# Shaping a Minibinder Around a Tryptophan on a Repeat Protein

A tryptophan set in a helix was the landmark of this site on the target, a tetratricopeptide repeat protein from Chloroflexota. Around it lay a valine, an aspartate and a pair of histidines, with a patch of leucine and methionine further along. The binder was a helical protein of 85 residues.

Target sequence: MSTTKPKTGLREFTEFDVRVGQAWSQHVRKQDESAVREFQKLLEEWPDHIDANLGLALSQRALGQASRAADLFKKVITLIKAEMGKGVDDTSRFQMLLRLVEQHLVETEKLKA

Starting binder sequence: GSEVEKVIEEIEREFREELEENESLGEMLKAVKQYRDGEISAREAFMKAFEYAIIFSYSSKKSERDQEAFDEIWEVVAEVFEEAQ

The predicted pose of the binder on its target:
């Protein structure tokens, strides 16, 4: 999970959470133009939301926007490191996510050439 | 190996209804099975499973059983990713 979470996984849900999930669903269904628009709206409300920034990065790369995707991956890396610096209890998941996003950044930087 | 195969079979037996009714859980396990079958790389399987894990985490309707299935599947996903490093 991207933030502090209840231990059981049964947590209070907001309308924002539902919209994040819907935007990610658009991305996995290859509807990346729609996903970009939805992630951008979400990020107007919550600029540093990790999962929304990551979804936007992946959707932009899927649309061929390598430079935009690279900038977003760098932002996500910074955000993840900041969360890990707070002593989060989900350190292992954040470490795996960080490694994945760093790999995406390396690959995406090659596409900018 | 045969240990991952046994864990997959146990998950499918224990959580059949959850896997059929929750797309994210089904897709996460499917990614692991596709890696096992040589259809995709470990990195591809991890990324696919991770994307559906995000969708699962943002679902407003998940039972305690759904969460148990998720935890078991995620453990297998993490093992696949670490073994491929």
């Amino acid at each position: 999970m991207s933030t502090t979470k209840p231990k059981t996984g049964l947590r209070e849900f907001t309308e924002f959470d539902v919209r994040v999930g819907q935007a990610w669903s658009q991305h996995v269904r290859k509807q990346d133009e729609s996903a970009v628009r939805e992630f951008q709206k979400l990020l107007e409300e919550w600029p540093d939301h990790i999962d929304a920034n990551l979804g936007l990065a992946l959707s932009q790369r899927a649309l061929g926007q390598a430079s935009r995707a690279a900038d977003l991956f760098k932002k996500v890396i910074t955000l993840i490191k900041a969360e890990m610096g707070k002593g989060v209890d989900d350190t292992s998941r954040f470490q795996m996510l960080l490694r994945l996003v760093e790999q995406h950044l390396v690959e995406t930087e090659k596409l900018k050439a | 190996g045969s240990e991952v195969e046994k864990v997959i079979e146990e998950i499918e037996r224990e959580f059949r209804e959850e896997l059929e009714e929750n797309e994210s859980l089904g897709e996460m396990l499917k990614a692991v099975k596709q890696y096992r079958d040589g259809e995709i790389s470990a990195r591809e399987a991890f990324m696919k499973a991770f994307e559906y894990a995000i969708i699962f985490s943002y679902s407003s309707k998940k039972s305690e059983r759904d969460q148990e299935a998720f935890d078991e599947i995620w453990e297998v996903v993490a093992e696949v990713f670490e073994e491929a490093q």

All structures and binding outcomes described here were computed predictions, not measurements. Each mutant was built on the baseline, meaning the best design up to that point, and compared with it. Mutations came in pairs and always refer to the binder, so an outcome belongs to the pair.

## Helix 3 and the loop beyond it

The first mutant combined E51V and I55T. Both original residues packed against target W24 and V28, and E51 also hydrogen-bonded to target H27. In this variant, the binder's predicted hold on the target was far weaker. No reliable binding arrangement emerged. Valine cannot make that hydrogen bond and threonine offers less nonpolar surface than isoleucine, so either loss may have mattered.

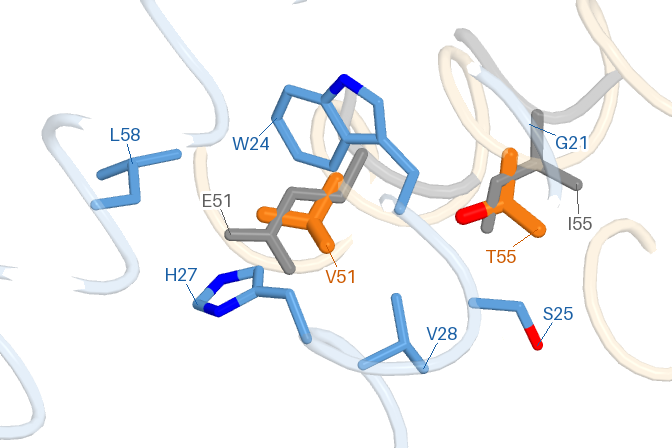
E51V and I55T near target W24, H27 and V28, with old side chains in gray, new ones in orange and target residues in blue. Each close-up shows one of several predicted models, with close polar atoms joined by dashes; some don't hold up in repeat predictions, and the text doesn't count them.

Next came F50M and I54L. F50 lay against target L97 and L100, and I54 against target W24. Following these mutations, the modelled complex was less stable. M50 kept only L97, while L54 retained W24 and reached target D51. Placing a purely nonpolar side chain against a carboxylate may have been unfavorable, though the methionine could also have contributed.

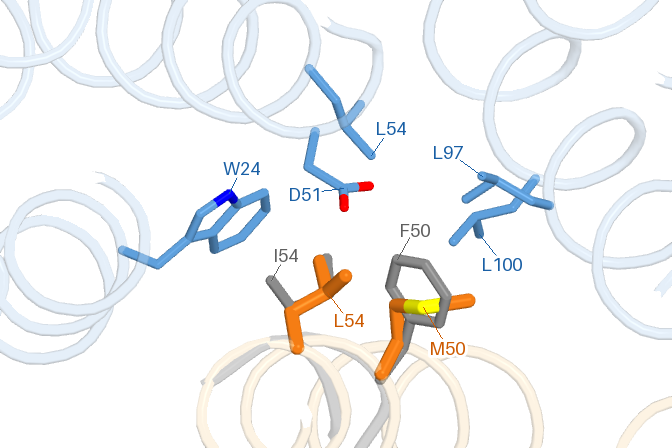
F50M and I54L with target W24, D51, L97 and L100.

R43N was paired with S60P. R43, in helix 3, formed a salt bridge with target E107, and S60, in the following loop, touched target F13. Together the mutations raised predicted affinity, and both entered the baseline. N43 hydrogen-bonded to target Q103, while P60 packed on target V18 as well as F13. Proline's nonpolar ring suits such neighbors and may have stiffened the loop, but its share of the gain was not isolated.

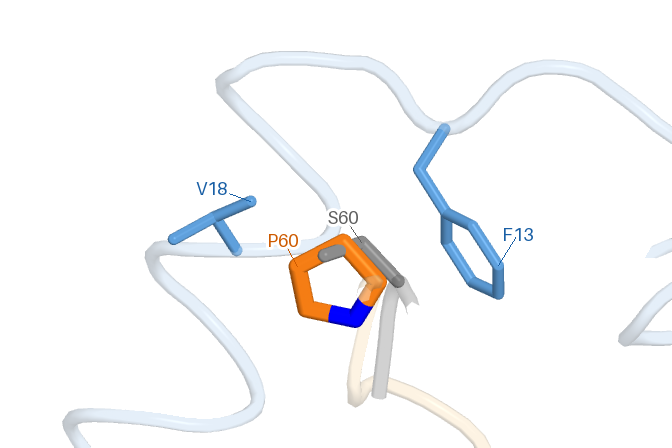
S60P beside target F13 and V18.

Another mutant carried Y58F and Q85N. Y58 nestled among target D17, V20, G21, H49 and D51, hydrogen-bonding to H49 and D51. The terminal Q85 only grazed target R99 and Q103. Against the baseline, this pair likely lost on predicted binding. F58 kept D17, V20 and D51 but made no hydrogen bonds, while N85 gained one to Q103. The tyrosine hydroxyl was probably worth more than that new bond at the chain's end.

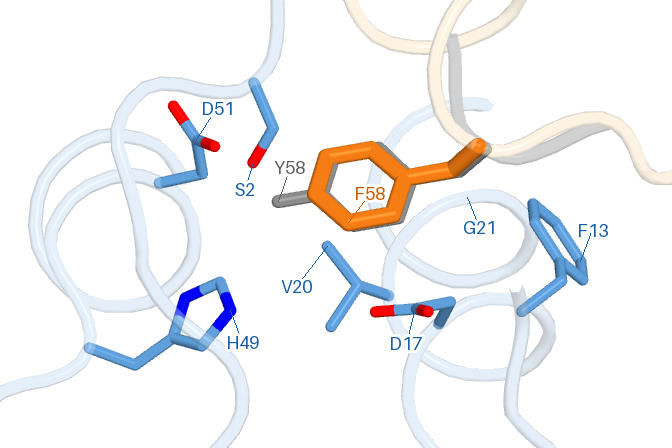
Y58F among target D17, V20, G21, H49 and D51.

## The flanks of the central helix

S57P came with F81M. S57, in helix 3, brushed target F13, and F81, in helix 4, rested on target M96 and R99. In this variant, the computed hold on the target was much weaker. P57 still brushed F13, M81 only skimmed target Q103, and binder E51 lost target V28. Proline lacks the backbone hydrogen that a helix needs, so distortion near Y58 may have compounded the loss of the aromatic ring.

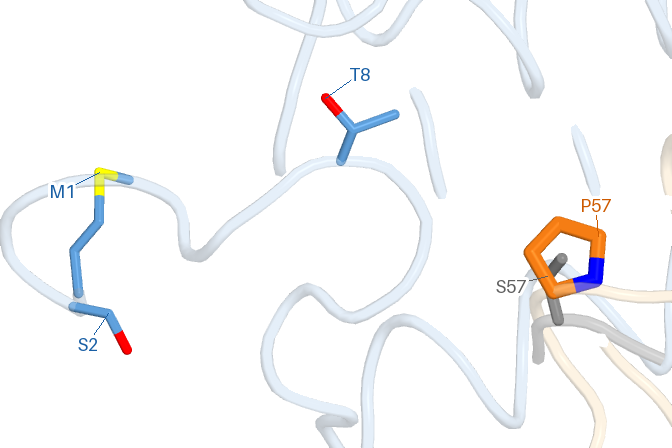
S57P with target M1, S2 and T8.

N43S and Y52I altered the binder's hydrogen bond to target Q103 and its tyrosine contact with target V28. Following the pair, the predicted complex was far less stable. Neither new residue held a steady contact. Binder E51 also left V28, and the salt bridge from binder E23 to target R29 disappeared. Both replacements were plausibly too short to reach their partners.

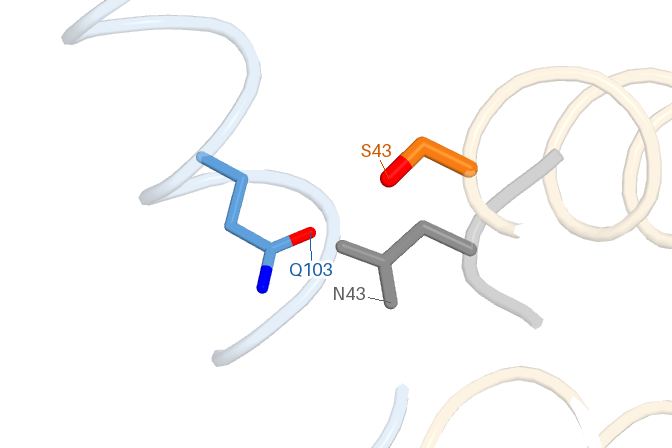
N43S near target Q103.

Y52S and I55V were tested together. Y52 touched target V28, while I55 spanned target W24, S25 and V28. These mutations lowered predicted affinity. S52 made no lasting contact and V55 kept only W24. Elsewhere, binder E51, P60 and A78 lost target V28, F13 and M96, respectively. Shrinking both side chains apparently uncovered V28 and loosened packing further away.

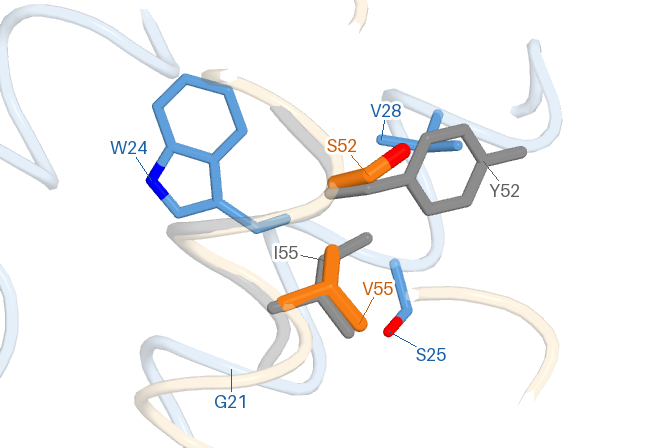
I55V and Y52S with target G21, W24, S25 and V28.

The next mutant joined F46R to Y58M. F46 covered target M96 and L100, and Y58 occupied its niche between target D17 and D51. Against the baseline, the pair was predicted to lose heavily on binding. R46 sat near the like charge of target R99, while M58 kept D17, V20 and G21 but lost H49 and D51. Binder F50, E51 and A78 shed contacts too. Charge repulsion and missing hydrogen bonds were both plausible causes.

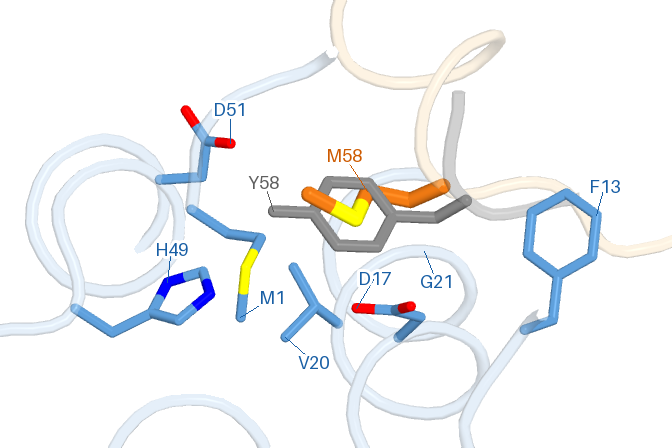
Y58M among target D17, V20, G21, H49 and D51.

## Around the connecting loop

P60F was combined with D71W. P60 packed on target F13 and V18, whereas D71, in helix 4, had no steady partner on the target. In this variant, the modelled hold was weaker. F60 scarcely met F13, and W71 found no partner either. The larger rings added no packing, suggesting that shape at position 60 mattered more than hydrophobic bulk.

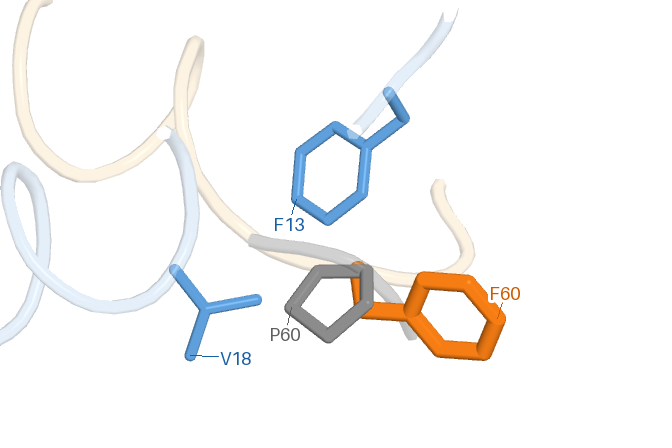
P60F beside target F13 and V18.

N43Q and P60L revisited the residues that bonded to target Q103 and packed on target F13 and V18. Following these mutations, the complex was predicted to be less stable. Q43 preserved the hydrogen bond, but L60 touched only V18. As with phenylalanine, a nonpolar replacement failed to reproduce proline's fit, though the longer amide at 43 may also have carried a cost.

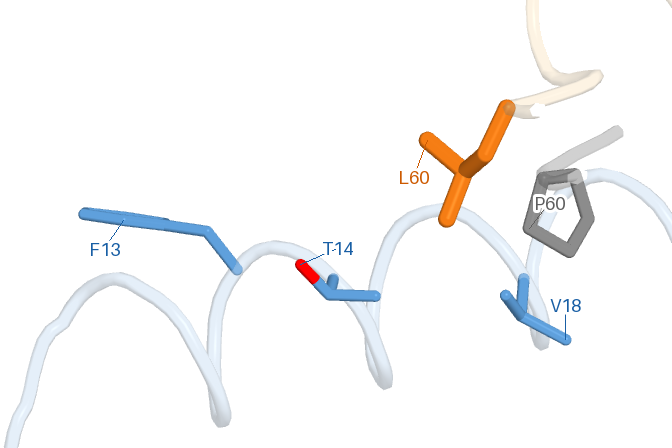
P60L with target F13, T14 and V18.

Y58W accompanied K62L. Y58 hydrogen-bonded to target H49 and D51, and the loop residue K62 lightly touched target F13. The pair sharply lowered predicted affinity. W58 kept much of the packing and a hydrogen bond to D51, but lost the bond to H49, while L62 made no steady contact. The bulkier indole may have fitted poorly, although these modest contact changes did not explain so large a drop.

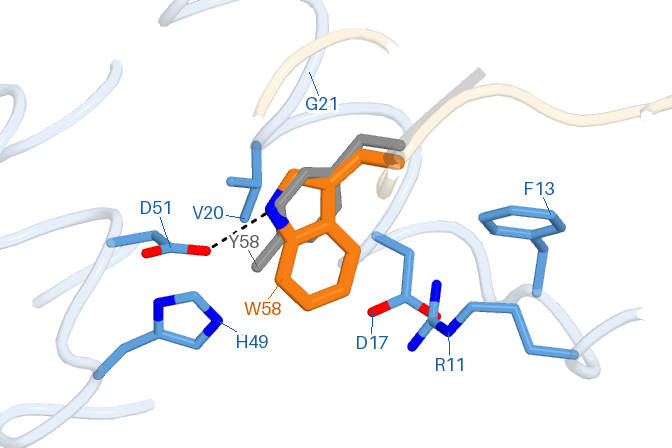
Y58W among target D17, V20, G21, H49 and D51.

## Helix 4 and its helix 3 neighbors

F70L and E82Q both fell in helix 4. F70 had no steady target contact, while E82 packed on target M96 and formed a salt bridge with target R99. Against the baseline, the pair likely tied on predicted binding and was not kept. L70 remained uninvolved, and Q82 retained M96 without the bridge. Binder N43 gained target L100 as binder M47 lost target H104. The bridge seemed dispensable, as exposed ion pairs often are.

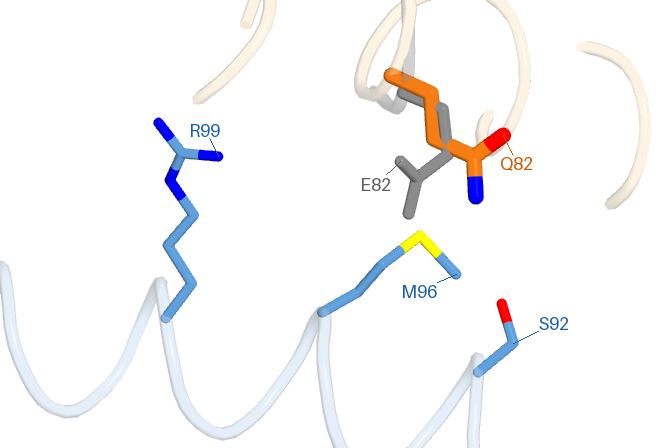
E82Q with target S92, M96 and R99.

K62R was paired with F81Y. K62 grazed target F13, and F81 packed on target M96 and R99. In this variant, the predicted hold was essentially unchanged, so the baseline stayed. R62 brushed target L10 and F13, while Y81 kept R99 and exchanged M96 for a hydrogen bond to target Q103. That gain and loss may have roughly cancelled.

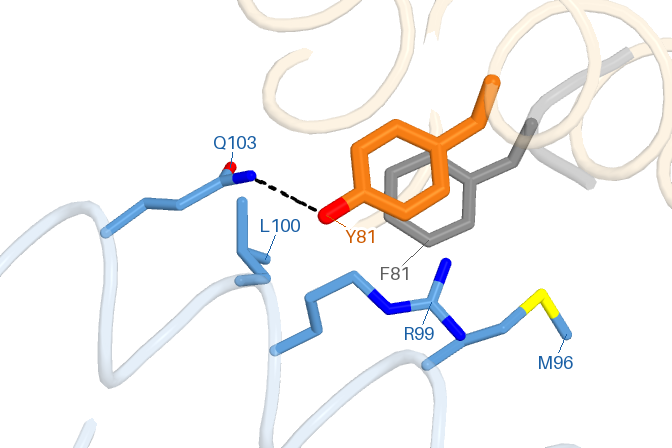
F81Y with target M96, R99, L100 and Q103.

I55R was then tried with E82Q. I55 covered target W24, S25 and V28, and E82 met target M96 and R99. Following the pair, the computed complex was less stable. R55 hydrogen-bonded to S25 but gave up its packing and approached the positive target R29, while Q82 lost contact. Binder E51 shifted from V28 to target L58, and binder I54 reached target D51. Since E82Q had been tolerated earlier, the arginine was the likelier cause.

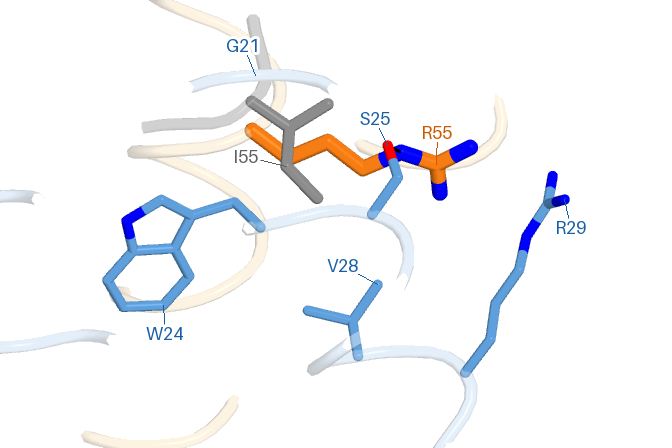
I55R with target W24, S25, V28 and R29.

## The face of helix 3

Y52L and S57T changed residues that packed on target V28 and brushed target F13, respectively. These mutations greatly lowered predicted affinity. L52, like isoleucine and serine before it, made no steady contact, while T57 still brushed F13. Tyrosine's reach probably mattered, and threonine's branched side chain may also have suited the helix poorly.

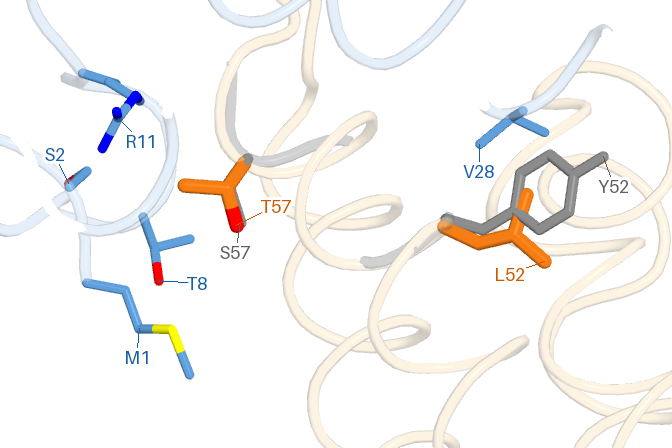
S57T and Y52L with target M1, S2, T8, R11 and V28.

F50G came with E82R. In the baseline, F50 packed on target L54 and L97, and E82 engaged target M96 and R99. On predicted binding, this mutant likely tied with the baseline, and it was not adopted. G50 hardly touched target L100, R82 lost contact, and the binder shifted position. Binder F46 gained R99 and binder M47 gained target Q103 and E107, while binder E51 lost target V28. The new packing may have compensated for the missing ring.

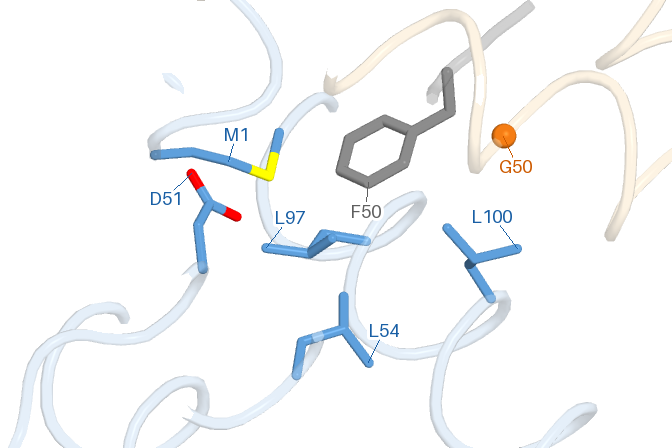
F50G with target D51, L54, L97 and L100.

A53S was combined with I54Q. A53 had no steady target contact, and I54 packed on target W24. In this variant, the predicted hold was stronger, and both mutations joined the baseline. S53 made no lasting contact, but Q54 kept W24 while packing on and hydrogen-bonding to target D51. This outweighed, it seemed, the loss of the binder E23 bridge to target R29 and binder E51's contact with target V28. Glutamine could offer the carboxylate a donor that leucine lacked, though A53S may have contributed.

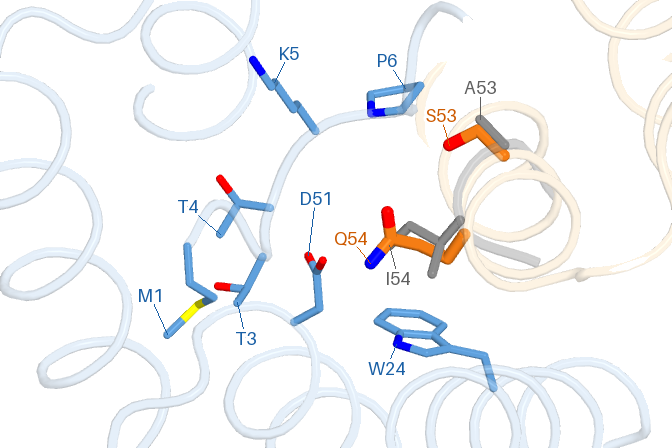
I54Q and A53S with target W24, D51 and residues near the target's N-terminus.

Y58Q was paired with F81R. Y58 filled its niche and hydrogen-bonded to target D51, while F81 lay on target M96 and R99. Following these mutations, the modelled complex was far less stable. No dependable arrangement of the two proteins was found. Removing aromatic rings at both ends of the interface, with possible repulsion from R99, may have left too little to position the binder.

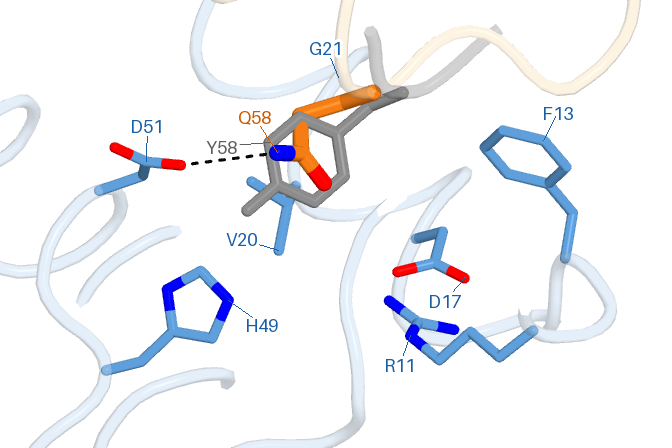
Y58Q among target D17, V20, G21, H49 and D51.

## What the target asked of a binder

The best design carried R43N, A53S, I54Q and S60P. It was predicted to bind far better than the starting design, with a confidently modelled interface.

Final binder sequence: GSEVEKVIEEIEREFREELEENESLGEMLKAVKQYRDGEISANEAFMKAFEYSQIFSYSPKKSERDQEAFDEIWEVVAEVFEEAQ

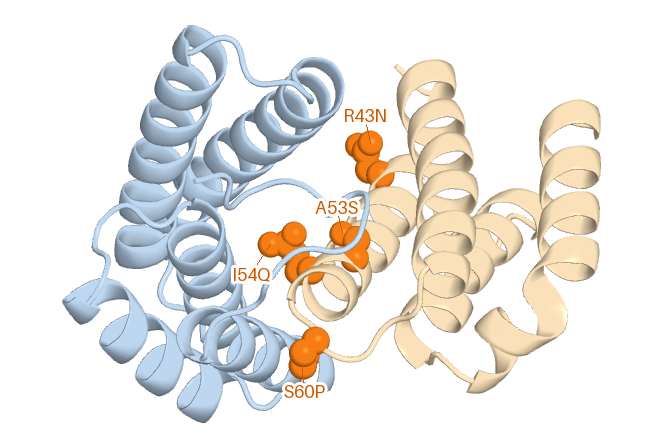
The whole final complex, with the target in pale blue, the binder in pale orange and side chains that differ from the start as orange spheres.

The predictions favored a binder whose helix 3 surrounded target W24 and V28. Binder E51 supplied packing and a hydrogen bond to target H27, Y52 supplied reach, and I55 supplied nonpolar cover. Target D51 was best met by hydrogen-bond donors, namely binder Q54 and Y58. Every mutant that replaced that tyrosine fared worse, though each carried a second mutation.

Toward the edges, the predictions favored proline at binder position 60 against target F13 and V18, and asparagine at 43 facing target Q103. Nonpolar binder F46 and M47 and an aromatic ring at 81 covered the region of target M96, R99 and L100. Binder positions 50 and 82 appeared more negotiable.

The changes to avoid, on these predictions, were shorter side chains at binder positions 52 and 55, proline at 57 within the helix, bulky replacements at 60, and arginine at 46, 55 or 81, where the target already presented R29 or R99.